The target was a bacterial TfoX/Sxy family protein, possibly a single domain of it.

Target sequence: MSNKSEKAQFLQYVLSEVLADIDGISSRAMFGGYGIYKEGIIFAIIADEQLYFKVDQSNRSDYEQYGSHPFVYSQGKTKSTTMSYWELPADIQEDRHEIAKWVEKAYEVSKNRKKNK

Starting antibody Fv, numbered sequentially along each chain: VH: EVQLQESGPSLVKPSQTLSLTCSVTGDSVTNAQRSWIRKFPGNKLEYMGYIRVSGKAGYHPSLKSRISITRDTSKNQYYLQLNSVTTEDTATYYCASASFSVWGAGTTVTVSS VL: DIVLTQSPATLSVTPGDSVSLSCRASQSVGILLHWYQQKSHESPRLLIKYTTELMSGIPSRFSGSGSGTDFTLSINSVETEDFGMYFCQQISKTPTTFGGGTKLEIK

Modelled complex:
Amino acid sequence: MSNKSEKAQFLQYVLSEVLADIDGISSRAMFGGYGIYKEGIIFAIIADEQLYFKVDQSNRSDYEQYGSHPFVYSQGKTKSTTMSYWELPADIQEDRHEIAKWVEKAYEVSKNRKKNK
Amino acid sequence: EVQLQESGPSLVKPSQTLSLTCSVTGDSVTNAQRSWIRKFPGNKLEYMGYIRVSGKAGYHPSLKSRISITRDTSKNQYYLQLNSVTTEDTATYYCASASFSVWGAGTTVTVSS
Amino acid sequence: DIVLTQSPATLSVTPGDSVSLSCRASQSVGILLHWYQQKSHESPRLLIKYTTELMSGIPSRFSGSGSGTDFTLSINSVETEDFGMYFCQQISKTPTTFGGGTKLEIK
């Protein structure tokens, strides 16, 4: 019960504070967390009370420069899955001027991946 | 071209504070996360900690009680301070970029009476 | 912490030989493994990012492979400038950790 309340509180923080100035944002519950969408296209996830944005080779160096890491879903000691979502740097999460730029780039990465597939 | 260079004393006595400087050229010290890494005799590498773009620092848990990483934007430098050193802190100290693609030349520090 | 075990500790070869260096992780790191070269009196040089991505300026005789817990650095036709230490590093879990190294030396 308190764990579900904490997850919902973090989601509310993301929607109402981090992404407050961004139009077209919606969320959906996912297994273990949330998917975050812009204009119906997923560009971010929430897992373990951490926000992750979509990354490919075009924006990876931005995340590396801030010391970010990709989300890794572990299924035991010898098995894990590395996802193409990286921790949003805390320095960006706290910067209202930069967050819109990083959202737009993650949205474009996701949008282009759908077109190519 | 980004370059990093360490400077500081080569000999420090036990119980003293080790202070090192990393000078950054070709980039602002505030444009990326900056780190310190050391290599012990016997070739063991240890990630020591970092300073973020915002200026907040993070440290390896084993060092947290005695390490400090700071910077001076006007000099384009960042610093390592390690308090209460022992002979086990004898190592070559490196500054490095967050992506580990750029390393300084390293500076060897011996902790000895 | 994730332990990286490199083998062999020392590898003695003649220039022109092809070699493989092993790095094994105590738990899966996916593809989040880097390789470094360090020659005497030099700093580490990043050779390969993310298991297979060769860094700019690194000769094509170097390559990386593997995933999960078992990783290999391969050098085709070793040249005299290749002798030195080789380290692997995982960036999957904090703190990032390094292997103990493999010394590549002339036979």

All structures were computed, and every effect came from comparing predicted interfaces rather than from measurement.

The first design combined heavy S28A and light S28R, and its predicted grip on the target was tighter than before. Heavy position 28, in CDR-H1, had no steady contact as either residue. In CDR-L1, light S28 had hydrogen bonded to the target's K77 backbone and S80 and lain against T78 and K79, whereas arginine only brushed S74, Q75 and G76. The pose shifted, and light Y50 traded the target's E64 for P70 and M83. The contacts did not clearly explain the gain, but both replacements were kept and this became the current lead.

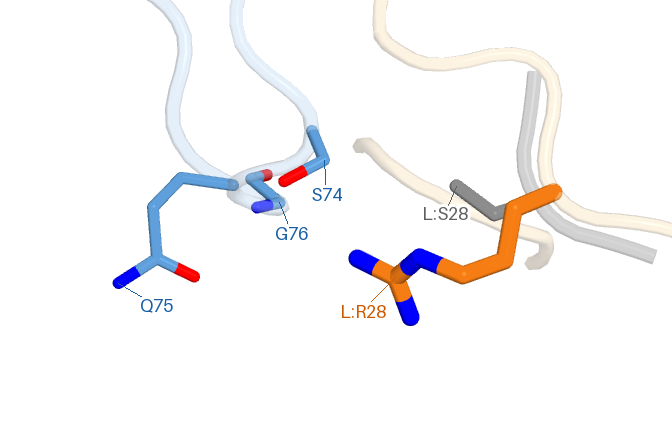
Light S28R near the target's S74, Q75 and G76, with the old side chain in gray (overlaid on the new pose), the new one in orange and target residues in blue. Throughout, dashed lines are the polar contacts of just the one model drawn; the text goes by what most predictions agree on, which may be fewer bonds.

Heavy R52L was assessed next, and the predicted verdict was strongly detrimental. In CDR-H2, arginine had both rested against D91, on a target helix, and formed a salt bridge with it. Leucine preserved the packing but had no charge to offer, suggesting that the ion pair was the valuable part. The current lead stood.

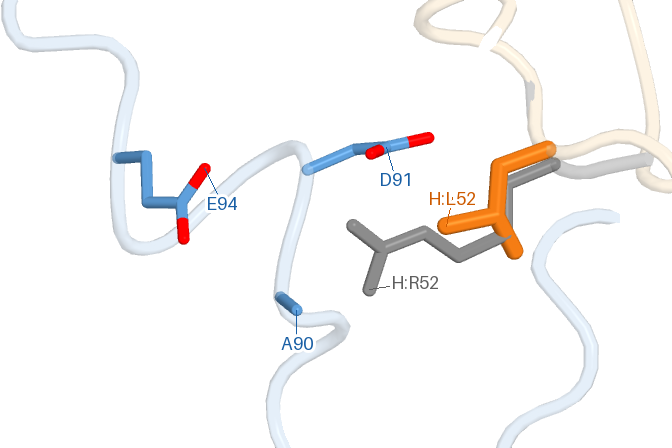
Heavy R52L beside the target's A90, D91 and E94.

With heavy R52Y, the modelled complex weakened sharply. Tyrosine could not reproduce the arginine's charge pairing with the target's D91, which was a plausible cause. The variant could not be placed with confidence, however, so the ring's contacts were unknown. Arginine was retained.

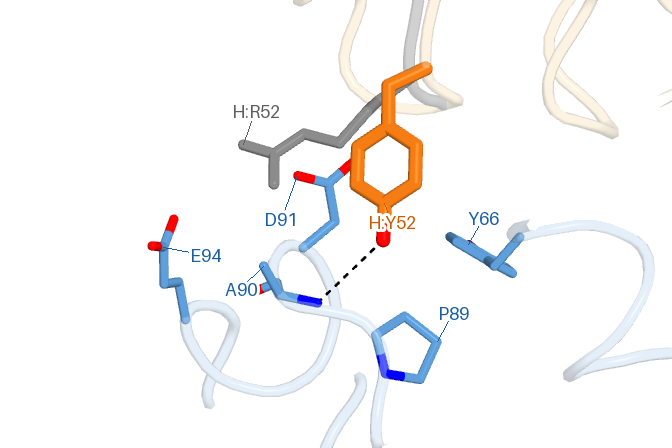
Heavy R52Y with the target's Y66, D91 and E94.

The light I31L variant was predicted to hold the target more tightly. Isoleucine at this CDR-L1 position had only grazed the target's V72 and T82, while leucine settled against V72, S80, T81 and T82. Leucine branches one carbon farther from the backbone, which probably let it fit this strand surface better. Although light Y50 lost the target's M83, the design became the current lead.

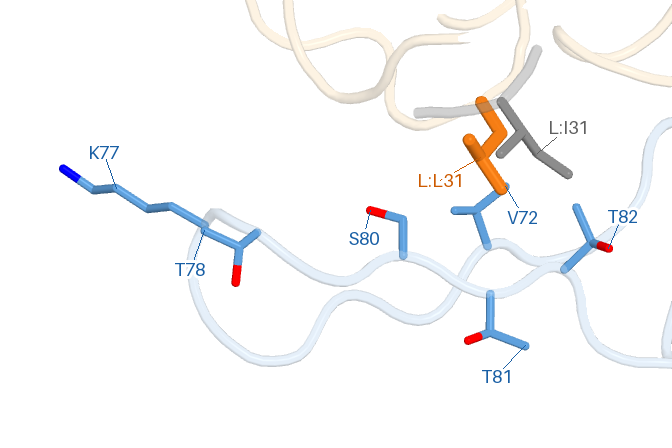
Light I31L with the target's V72, S80, T81 and T82.

Heavy R52D with light R28L/L31F/I91L proved highly detrimental in the prediction. Aspartate, carrying the same charge as the target's D91, lost the salt bridge and made no lasting contact. The pose moved, and heavy V53 and S54 lost hydrogen bonds to D91 too. Light L28 picked up the target's T78, K79 and S80, but F31 kept only T82, and L91 in CDR-L3 loosened against H69. The charge reversal was a likely contributor, though not isolated, and nothing was kept.

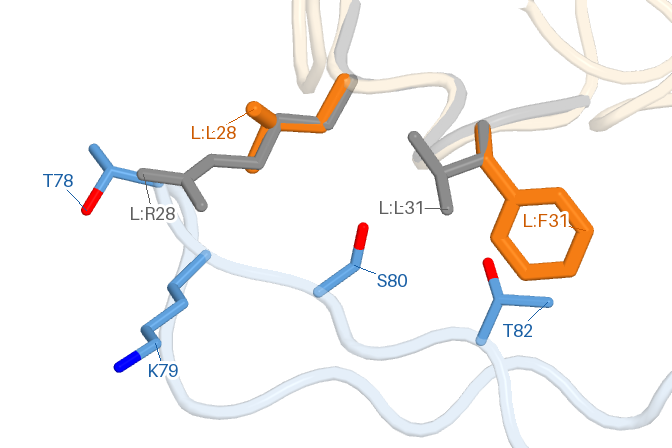
Light R28L/L31F with the target's T78, K79, S80 and T82, the old binder overlaid on the new pose.

Heavy A98G/S99N with light R28S/L31I left the computed complex much weaker. In CDR-H3, G98 gave up faint contacts with the target's Q65 and G67, while N99 moved against E64. The light replacements restored the starting residues: S28 regained hydrogen bonds to the target's K77 and S80, but I31 packed only on T82. Light Y50 also swung from the target's H69 and P70 toward R60 and E64. Undoing earlier gains may have accounted for part of the loss, and the current lead was unchanged.

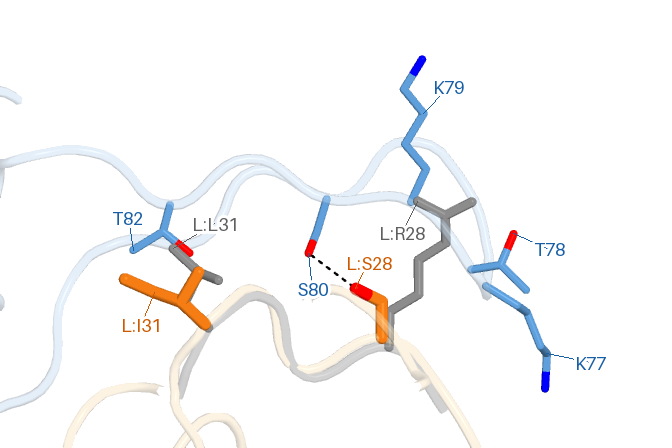
Light R28S/L31I with the target's K77, T78, S80 and T82, the old binder overlaid on the new pose.

For light R28Y/L31Y/L32V/Y50D, the expected grip was far looser. Y28 reached the target's V72, but V32 lost it and kept only P70, and Y31 merely skimmed K79 and T82. In CDR-L2, Y50 had hydrogen bonded to the target's H69 and packed against H69, P70 and W86; aspartate exchanged all this for a salt bridge to R60. The new ion pair apparently could not offset so much lost packing, and the design was dropped.

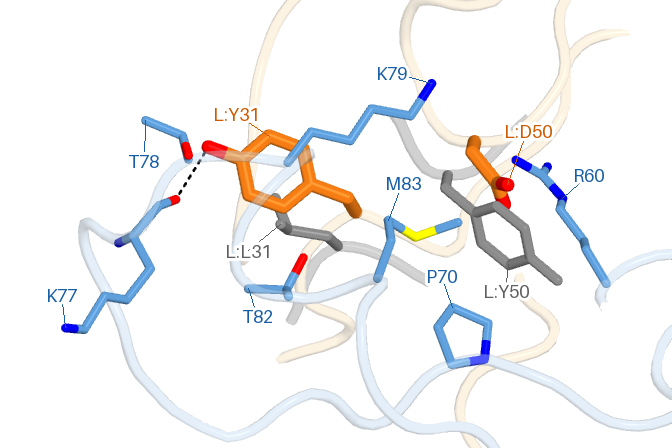
Light L31Y/Y50D with the target's R60, P70, K79 and T82.

The computed verdict on heavy N31E with light E53S was very unfavorable. Heavy position 31, in CDR-H1, stayed at the fringe of the target's Q65. In CDR-L2, light E53 had formed a salt bridge with R60 on a target helix, whereas the short, neutral serine made no stable contact. Light Y50 also lost its hydrogen bond to the target's H69. The light replacement seemed the likelier cause, but neither was carried forward.

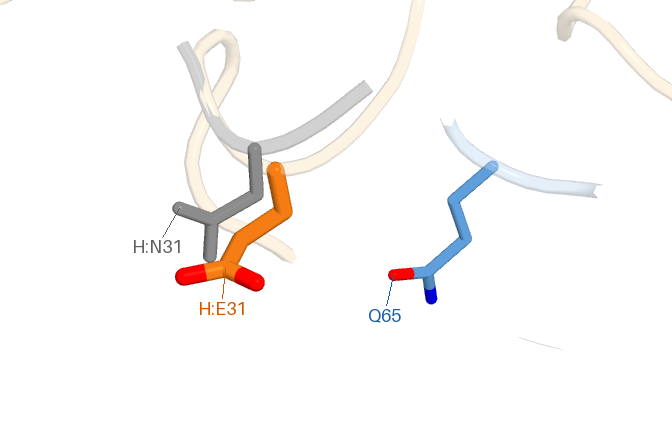
Heavy N31E next to the target's Q65.

Heavy V53P with light L32R greatly weakened the predicted complex. Proline packed on the target's Q65 and Y66 but, lacking an amide hydrogen, could not donate a backbone hydrogen bond, and the one from V53 to D91 disappeared. Light L32 had covered the target's P70 and V72. In a shifted pose, arginine instead formed a salt bridge with E87 and hydrogen bonds to Q93 and the L88 backbone, while light L31 lost S80 and T82. These polar gains seemed a poor trade, and the current lead remained.

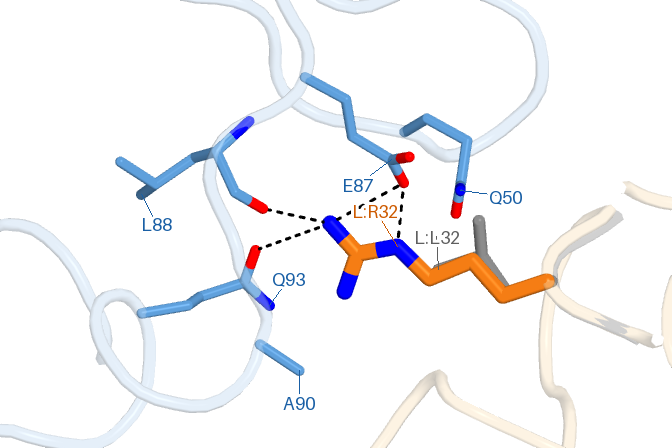
Light L32R with the target's Q50, E87, L88 and Q93, the old binder overlaid on the new pose.

Light E53I gave a much looser modelled grip. Isoleucine hardly reached the target's R60 and could not form the salt bridge. Light L31 also came away from the target's V72, S80 and T82, although light L32 gained T81 and Y50 gained M83. Together with the serine variant, this suggested that the glutamate helped seat the light chain, and it was retained.

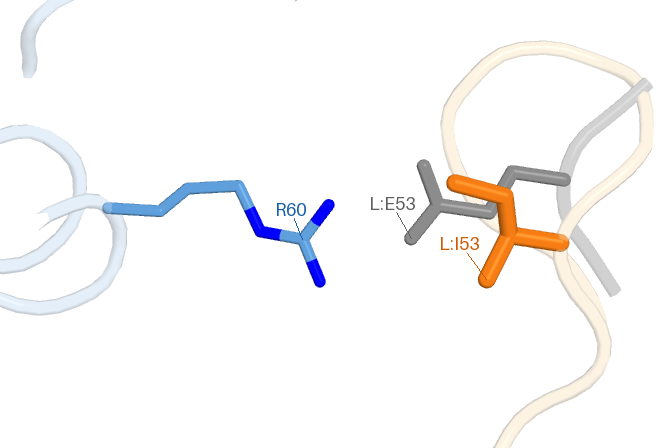
Light E53I beside the target's R60.

Light R28T/G30D/L31E/L32H was judged severely detrimental to predicted binding. The pose changed, and neither D30 nor E31 held a contact, so the packing of L31 on the target's strands vanished. T28 only brushed the target's V72, and H32 kept P70 but lost V72. Carboxylates are costly to strip of water and probably suited this uncharged patch poorly. The set was discarded.

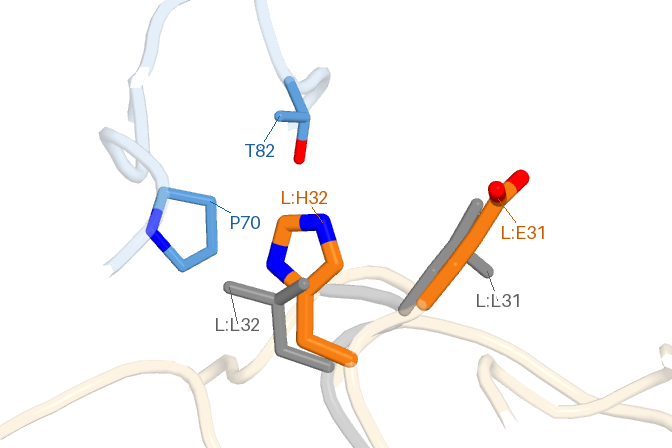
Light L31E/L32H with the target's P70 and T82, the old binder overlaid on the new pose.

With heavy S99T and light R28Q, the computed complex weakened. Threonine packed against the target's E64, which serine had just touched. Glutamine engaged the target far more than arginine had, hydrogen bonding to S80 and the K77 and T78 backbone and lying along K77 to K79. Meanwhile light L31 lost S80 and T82, so the added contacts may have come at the expense of more useful ones. The current lead was kept.

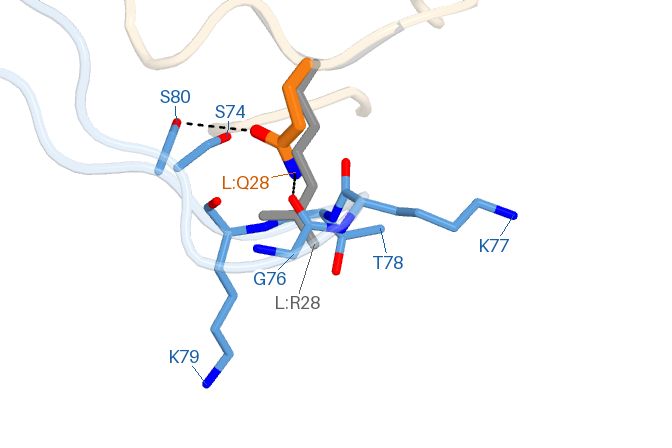
Light R28Q with the target's K77, T78, K79 and S80, the old binder overlaid on the new pose.

Heavy V53L with light L32N/Y50V/E53W was predicted to grip far more loosely. The original residues had engaged the target's Y66 and D91 (heavy V53), P70 and V72 (light L32), H69, P70 and W86 (light Y50) and R60 (light E53). No reliable pose emerged, so new contacts could not be read or the loss assigned to one replacement. None was adopted.

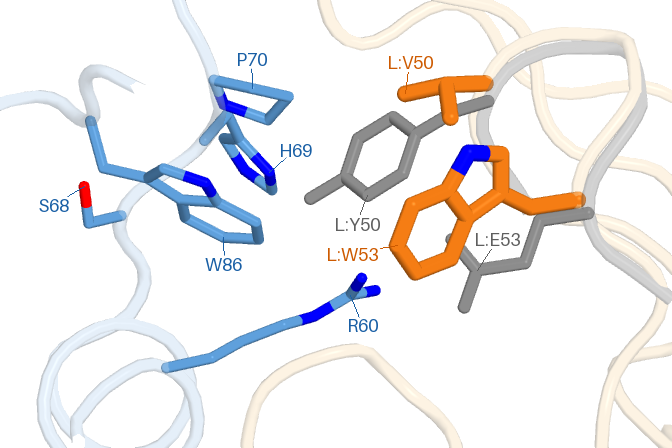
Light Y50V/E53W with the target's R60, H69, P70 and W86, the variant overlaid on the current lead's pose.

For heavy R52G, the modelled verdict was again strongly detrimental. Without a side chain, the position lost both the salt bridge and the packing against the target's D91. With no other contact changes noted, this supported a direct role for the arginine, which stayed.

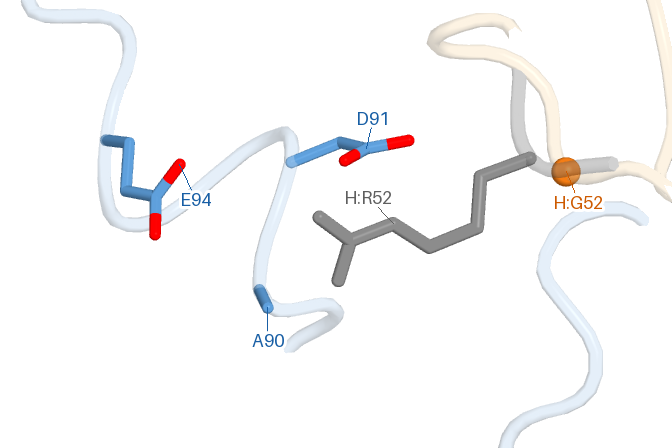
Heavy R52G near the target's A90, D91 and E94.

Heavy R52K with light I91Y weakened the predicted complex substantially. Lysine kept the positive charge but scarcely reached the target's D91. Heavy V53 lost its backbone hydrogen bond to D91, and heavy K56 its salt bridge to E94. Light Y91 packed on the target's H69 as isoleucine had. Arginine's reach and broad guanidinium group may have mattered beyond charge, though the tyrosine could have contributed. Both replacements were dropped.

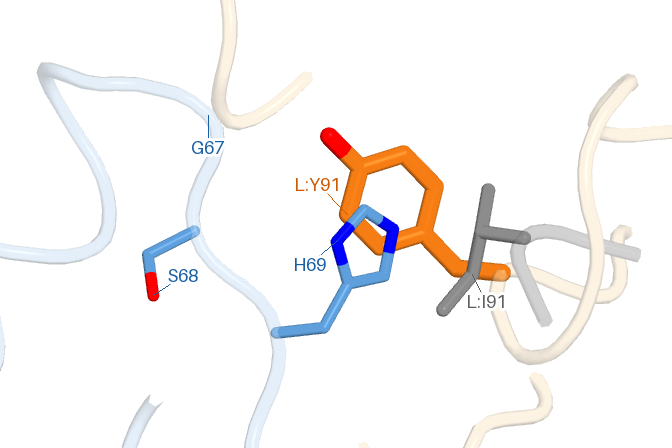
Light I91Y with the target's G67, S68 and H69.

The computed grip of the heavy R52W variant was much looser. Tryptophan lay against the target's A90 and D91 without a salt bridge, and heavy V53 lost its hydrogen bond to D91. Light Y50 lost its hydrogen bond to the target's H69, and light L32 took over packing there from I91. Bulk appeared to be no substitute for the ion pair, and the current lead stood.

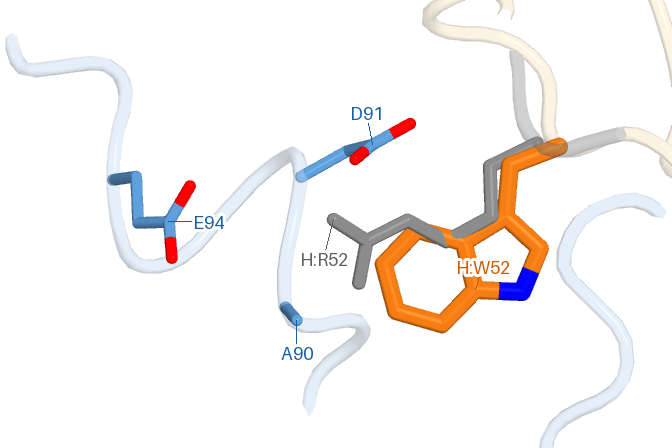
Heavy R52W with the target's A90, D91 and E94.

Heavy Q33L/S54M/S99D with light I91L was predicted to be beneficial. In CDR-H1, L33 kept the backbone hydrogen bond to the target's Q65 and added packing on Y66. M54 still lay against D91 but gave up serine's hydrogen bonds, while heavy R52 gained a salt bridge to E94. D99 sat near the target's like-charged E64, and light L91 preserved packing on H69. The new packing and ion pair plausibly outweighed the drawbacks, but no single replacement could be credited. All were kept.

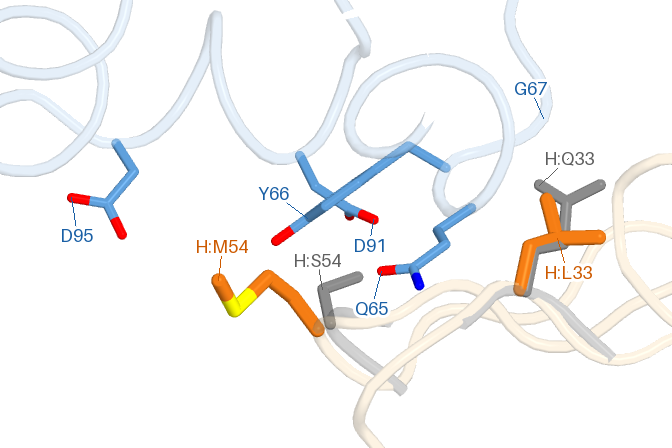
Heavy Q33L/S54M with the target's Q65, Y66 and D91.

That design was the best overall, carrying heavy S28A/Q33L/S54M/S99D and light S28R/I31L/I91L. Its interface was modelled with confidence, and its predicted binding was far better than at the start.

Final sequence: VH: EVQLQESGPSLVKPSQTLSLTCSVTGDAVTNALRSWIRKFPGNKLEYMGYIRVMGKAGYHPSLKSRISITRDTSKNQYYLQLNSVTTEDTATYYCASADFSVWGAGTTVTVSS VL: DIVLTQSPATLSVTPGDSVSLSCRASQRVGLLLHWYQQKSHESPRLLIKYTTELMSGIPSRFSGSGSGTDFTLSINSVETEDFGMYFCQQLSKTPTTFGGGTKLEIK

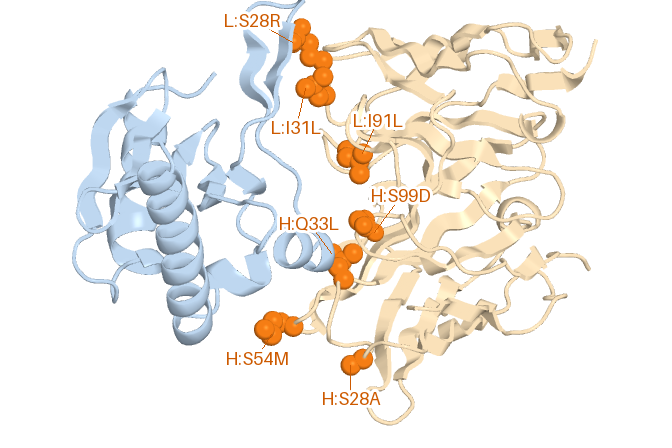
The whole final complex, with the target in pale blue, the binder in pale orange and side chains that differ from the start as orange spheres.

The predictions favored a charged anchor on each chain: arginine at heavy 52 for the target's D91 and E94, and glutamate at light 53 for R60. Every design that changed either fared much worse. They also favored leucine at light 31 against the target's V72 and S80 to T82. With support only from combined replacements, they favored leucine at light 32 and tyrosine at light 50 around the target's H69 and P70, and aliphatic side chains at heavy 33 and 53 on Y66, with backbone hydrogen bonds to Q65 and D91 intact. They argued against removing either anchor, placing charged or aromatic residues at light 31, and adding polar contacts at the cost of that leucine's packing.